Substitutions in a nanobody against a nuclear transport factor 2 family protein

The starting design is a 125-residue nanobody that rests all three of its binding loops, CDR1 to CDR3, against a nuclear transport factor 2 family protein from Alphaproteobacteria.

Target sequence: MTGMPDKQTYAEIADVVKTYVEGMCENDPAKLRRAMHERMCCIGHFQGGLEWDSRDAFIAGVDKAVDAPDPAPWYAINTISVFGDVAMVQVENIWLGDHYDDTLTLLHHAGRWVIVSKVFYLRPEK

Starting design: EVQLVESGGRLVRTGGSLRLSCAASGYTYNLRIAGWFRQAPGKEREVVAAIRSLSDRTWYADSVKGRFTISRDNAKNTVYLQMNSLKPEDTAVYYCARTAGRIKLSRLGEGADYWGQGTQVTVSS

All structures and binding effects described here are computed predictions, not measurements. Residues are numbered sequentially along each chain, not by an antibody scheme.

The binder's R32, R52 and R102 form salt bridges with the target's D98, D67 and E51, respectively. CDR1 also reaches the target's Q47 and E125, CDR2 covers its L96 to D98, and CDR3 runs along its K64 to D67. Each new design is made from, and compared with, the best so far, called the reference.

Does A100S, at a CDR3 alanine that only grazes the target's F46 and Q47, reduce affinity? No, predicted affinity increases, and this design becomes the reference. S100 makes a backbone hydrogen bond with Q47, which may help settle the loop against the target.

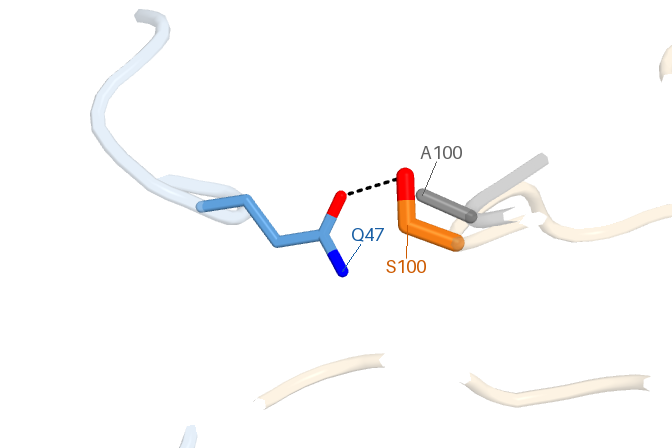
A100S beside the target's Q47, with the old side chain gray, the new one orange and target residues blue. In every panel, a dashed line is a polar contact in that particular model; the text goes by what most predictions agree on, which may be fewer bonds.

True or false: R52V, replacing the CDR2 arginine that pairs with the target's D67 and hydrogen-bonds to its A65 backbone, strengthens binding? False; predicted binding gets far weaker. The variant has no reliable placement on the target. Valine is short and nonpolar, so it presumably replaces neither interaction.

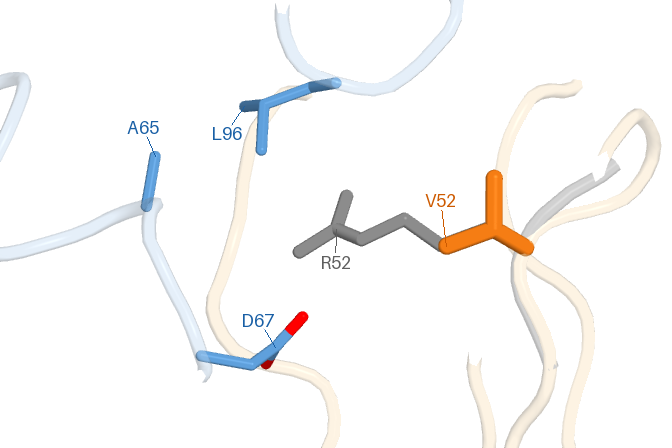
R52V laid onto the reference's pose, with the target's A65, D67 and L96.

In CDR3, L105 lies against the target's D67 and holds it through a backbone hydrogen bond. Would you expect L105H to push affinity up or down? Far down, by prediction. No trustworthy complex emerges, so it is only a guess that a polar ring suits this spot less well than leucine.

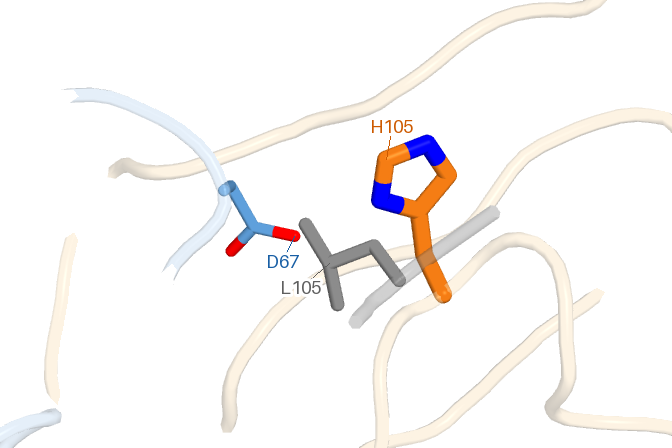
L105H laid onto the reference's pose, beside the target's D67.

Does R102F reduce affinity, given that this CDR3 arginine leans on the target's F46 and pairs with its E51? Yes, predicted affinity falls sharply, and the binding arrangement becomes uncertain. Phenylalanine cannot form the salt bridge, and its rigid ring may fit poorly where a flexible chain lay.

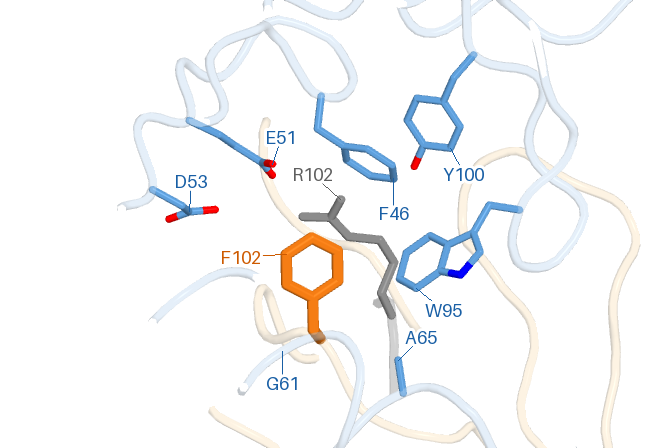
R102F among the target's F46, E51, D53, G61, A65, W95 and Y100.

R32 in CDR1 rests on the target's D98 and forms a salt bridge with it. True or false: R32Y strengthens binding? False; modelled binding weakens. Y32 finds no lasting contact, and the loop rearranges: the binder's N30 lets go of the target's Q47, while its neighbours Y29 and L31 take hold there. These new contacts apparently do not make up for the lost charge pair.

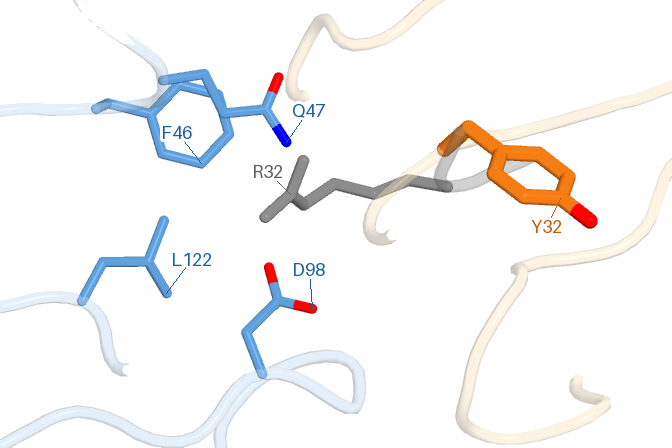
R32Y with the target's F46, Q47, D98 and L122.

Which way does R52K move affinity, at the arginine that holds the target's D67 and A65 backbone? Steeply down, in the prediction, with no dependable bound structure. Lysine keeps the positive charge, so the position probably also needs arginine's reach or its ability to donate hydrogen bonds in several directions.

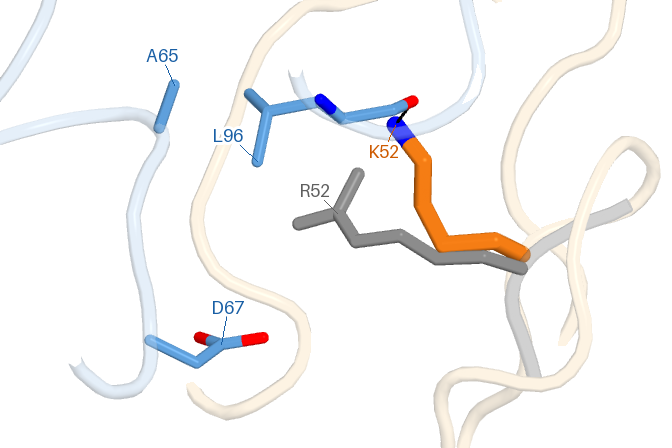
R52K with the target's A65, D67 and L96.

Does L105P, at the leucine that sits against the target's D67 and bonds to it through the backbone, lower affinity? Yes, computed affinity decreases. P105 still touches D67, but the hydrogen bond is gone, as expected for a residue with no backbone NH. That likely contributes, along with the binder's L54 losing contact with the target's D98 and E125.

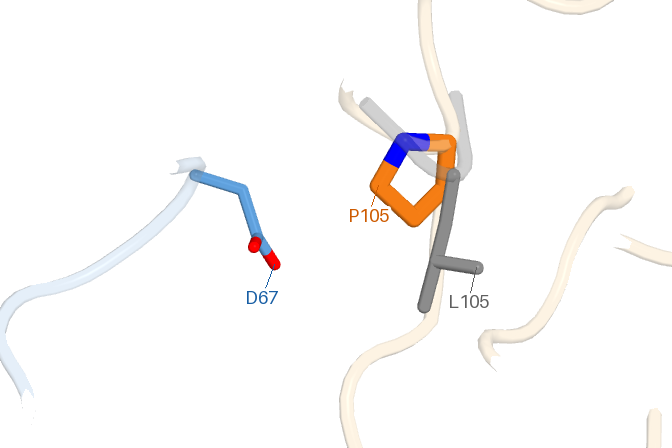
L105P beside the target's D67.

In CDR2, L54 touches the target's G97, D98 and E125, while S55 has no stable partner. True or false: L54R with S55A strengthens binding? True, predicted binding improves, and both substitutions join A100S in the reference. R54 stays against G97 and E125 and adds a salt bridge to E125, while A55 just brushes the target's L96 and G97. A positive charge plausibly suits this acidic patch, though neither substitution is tested alone.

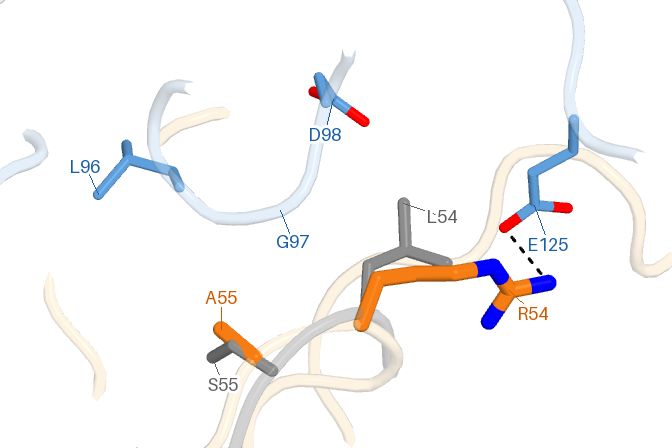
L54R and S55A with the target's L96, G97, D98 and E125.

What do you think R102V with L105R does to affinity, replacing the arginine on the target's F46 and E51 and the leucine on its D67? Predicted affinity goes far down, and the model cannot place the binder with confidence. Valine gives up the charge that pairs with E51, and an arginine near D67 evidently brings no rescue, but their separate effects are unknown.

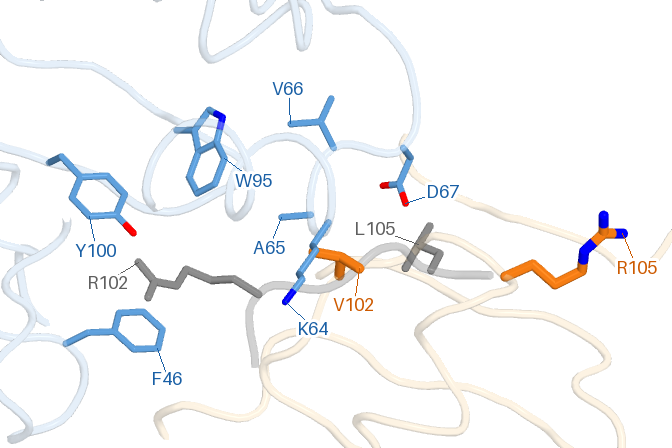
R102V and L105R laid onto the reference's pose, with the target's F46, K64, A65, V66, D67, W95 and Y100.

The binder's R54 touches the target's G97 and pairs with its E125. K104 in CDR3 lies along the target's K64, A65 and V66, bonding backbone to backbone with K64. Does R54W with K104Y reduce affinity? Yes, the predicted loss is large, and no convincing complex forms. Two flexible, positive side chains become bulky aromatics, so lost charge or crowding at either site could be responsible.

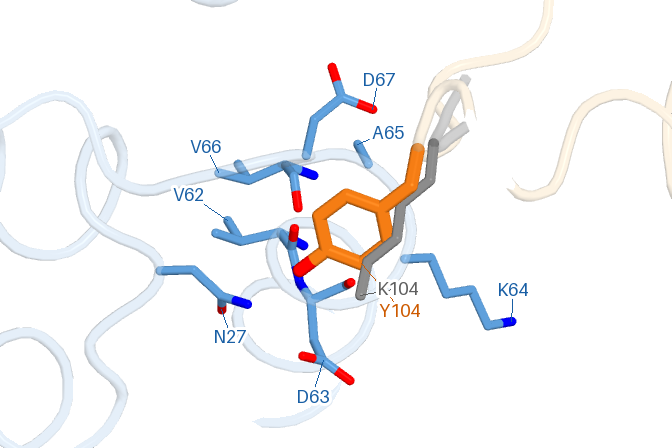
K104Y laid onto the reference's pose, with the target's N27 and V62 through D67.

True or false: R102I, at the arginine that meets the target's F46 and E51, strengthens binding? False; binding is predicted to weaken. I102 nestles against the target's F46 and W95 but cannot pair with E51, and the binder's R54 also loses its hold on the target's E125. Hydrophobic contact seems an incomplete replacement for these salt bridges.

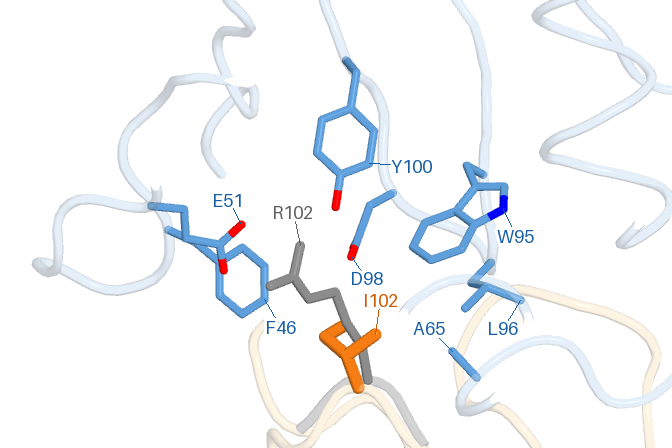
R102I among the target's F46, E51, A65, W95, L96, D98 and Y100.

With R54 and A55 in the reference, L105 still contacts the target's D67 and bonds to it through the backbone. Does L105H push affinity up or down in this setting? Far down again, by prediction. This time H105 keeps both interactions and adds another hydrogen bond to D67. The contacts do not explain the loss, a reminder that an extra bond need not mean a better design.

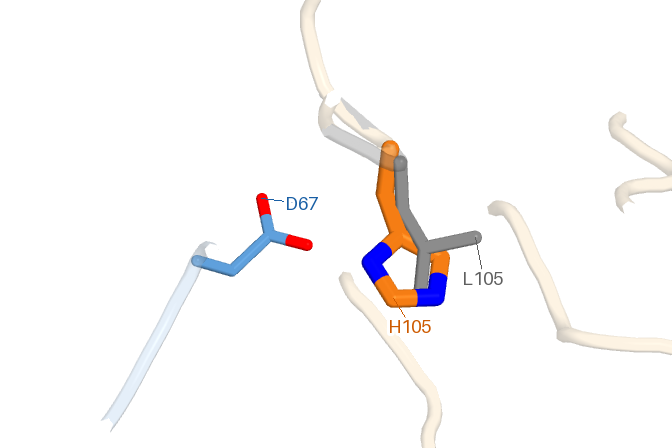
L105H with the target's D67.

R57 in CDR2 now hydrogen-bonds to the backbone of the target's P69, and G111 in CDR3 has no regular contact. Does R57T with G111A reduce affinity? No, predicted affinity rises, and both substitutions enter the reference. T57 settles against the target's D67, while A111 still has no steady partner. The shorter threonine may fit better, or alanine may stiffen CDR3; the credit cannot be assigned to either.

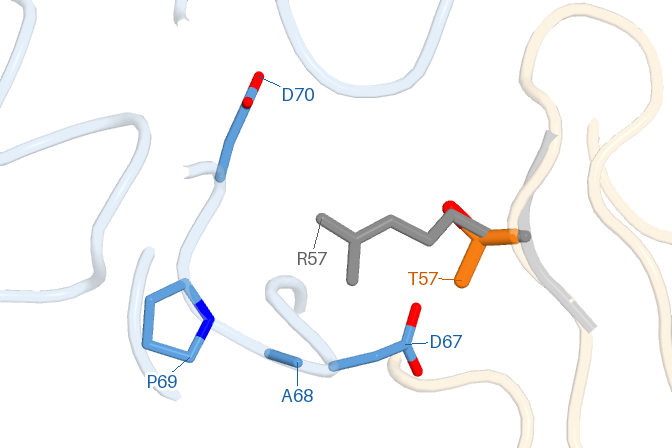
R57T with the target's D67, A68, P69 and D70.

The binder's R32 now lies against the target's F46 and D98, hydrogen-bonds to its Q47 and keeps the salt bridge with D98. True or false: R32F strengthens binding? False; computed binding gets weaker. F32 touches all three residues but makes neither polar interaction, and the binder's R54 loses its salt bridge to the target's E125. As with tyrosine, a ring seems a poor exchange for the charge.

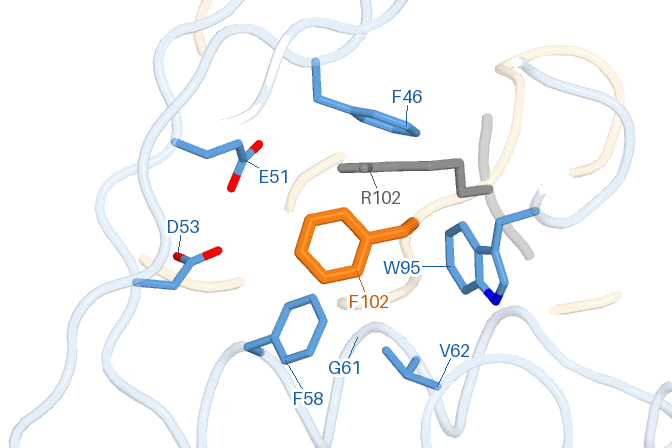
R102F, one of two substitutions in a separate design, with the target's F46, E51, D53, F58, G61, V62 and W95.



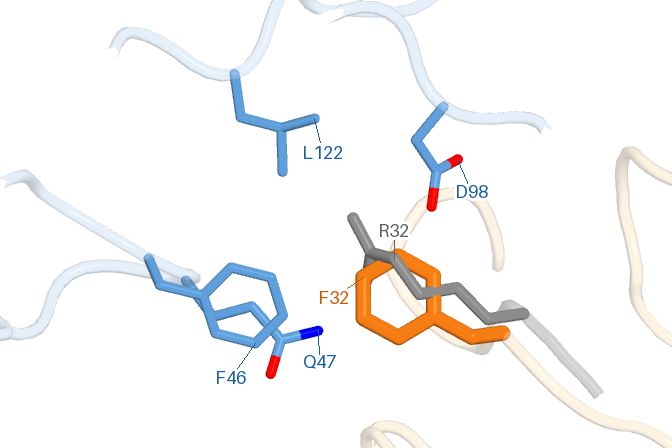
R32F with the target's F46, Q47, D98 and L122.

That separate design, which comes just before R32F and starts from the same reference, combines R52A and R102F. It replaces the arginine on the target's A65, D67 and L96 and the one on its F46 and E51. Does affinity go up or down? Far down, in the prediction, with no reliable docked structure. Removing two salt bridges is the likely cause, and R102F is already costly alone.

N30 in CDR1 touches the target's Q47, while R52 in CDR2 engages the target's A65, D67 and L96. Does N30S with R52Y reduce affinity? Yes, predicted affinity drops a long way. S30 hydrogen-bonds to the target's Q47 and E125. Y52 keeps the A65 and L96 contacts but offers D67 only a hydrogen bond, and the binder's R32 and T57 lose contacts. Loss of the arginine would fit the other results at position 52, although N30S may contribute.

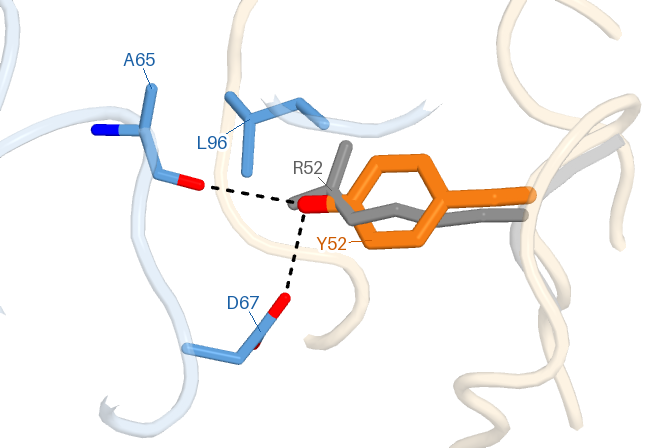
R52Y with the target's A65, D67 and L96.

True or false: Y29G, at a CDR1 tyrosine that now only skims the target's E125, strengthens binding? True, modelled binding improves, and this design becomes the reference. G29 itself hardly meets E125, but the binder's Y27 gains a hydrogen bond to that residue's backbone, while N30 leaves the target's Q47. Glycine's flexibility may let the loop bring Y27 into place.

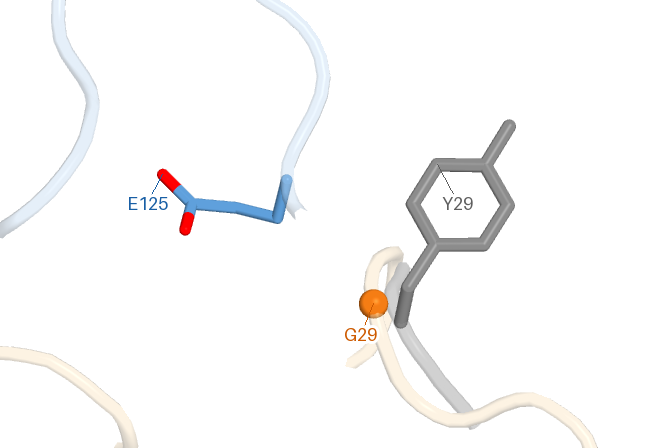
Y29G beside the target's E125.

The binder's R32 engages the target's F46, Q47 and D98, and its K104 follows the target's K64 to V66. In your view, does R32L with K104G push affinity up or down? Down, by prediction. L32 touches only F46, and G104 keeps the backbone bond with K64 but none of the packing. The salt bridge from the binder's R52 to the target's D67 also disappears, as does the new Y27 bond. Either substitution could lie behind these losses.

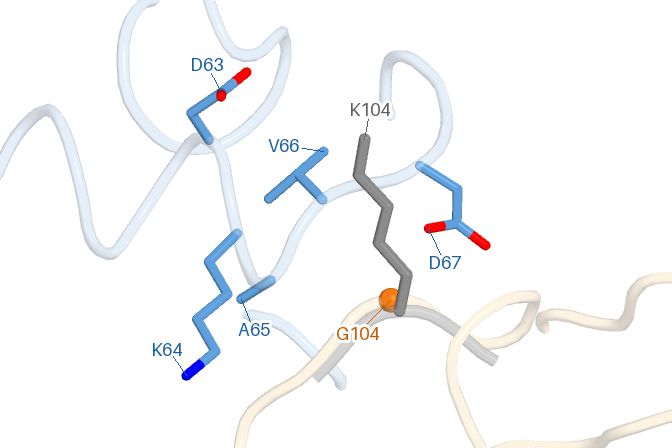
K104G with the target's D63, K64, A65, V66 and D67.

The best design overall carries Y29G, L54R, S55A, R57T, A100S and G111A. It is predicted to bind far better than the starting design, and its interface is modelled with confidence.

Final design: EVQLVESGGRLVRTGGSLRLSCAASGYTGNLRIAGWFRQAPGKEREVVAAIRSRADTTWYADSVKGRFTISRDNAKNTVYLQMNSLKPEDTAVYYCARTSGRIKLSRLGEAADYWGQGTQVTVSS

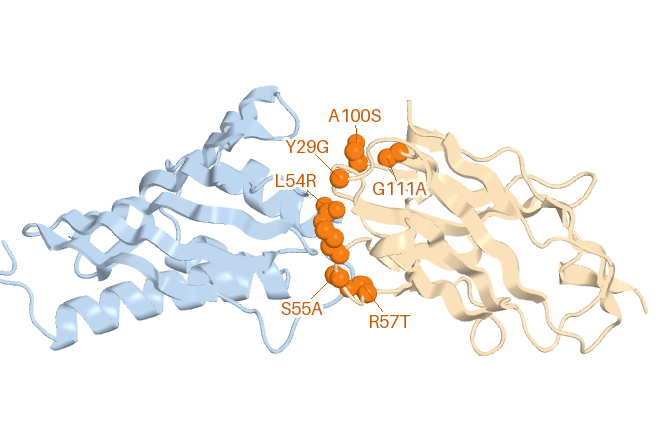
The whole final complex, with the target pale blue, the binder pale orange and side chains that differ from the start as orange spheres.

What does this target want from a binder? The predictions favor arginines facing its acidic residues: binder R32 at target D98, R52 at D67 and R102 at E51. Each also lies against a hydrophobic target residue, F46 or L96, and every design that replaces one fares worse. At position 52, even lysine falls far short. The binder's R54, introduced alongside A55, extends the pattern by pairing with the target's D98 and E125 in the final complex.

Around these charges, the predictions favor small polar side chains, with binder S100 at the target's Q47 and T57, introduced alongside A111, at its D67. They favor keeping the binder's K104 and L105, which combine backbone hydrogen bonds with packing along the target's K64 to D67, and a glycine at binder position 29, with Y27 reaching the target's E125. They argue against trading the interface arginines for aromatic or aliphatic residues, and against histidine or proline at binder position 105.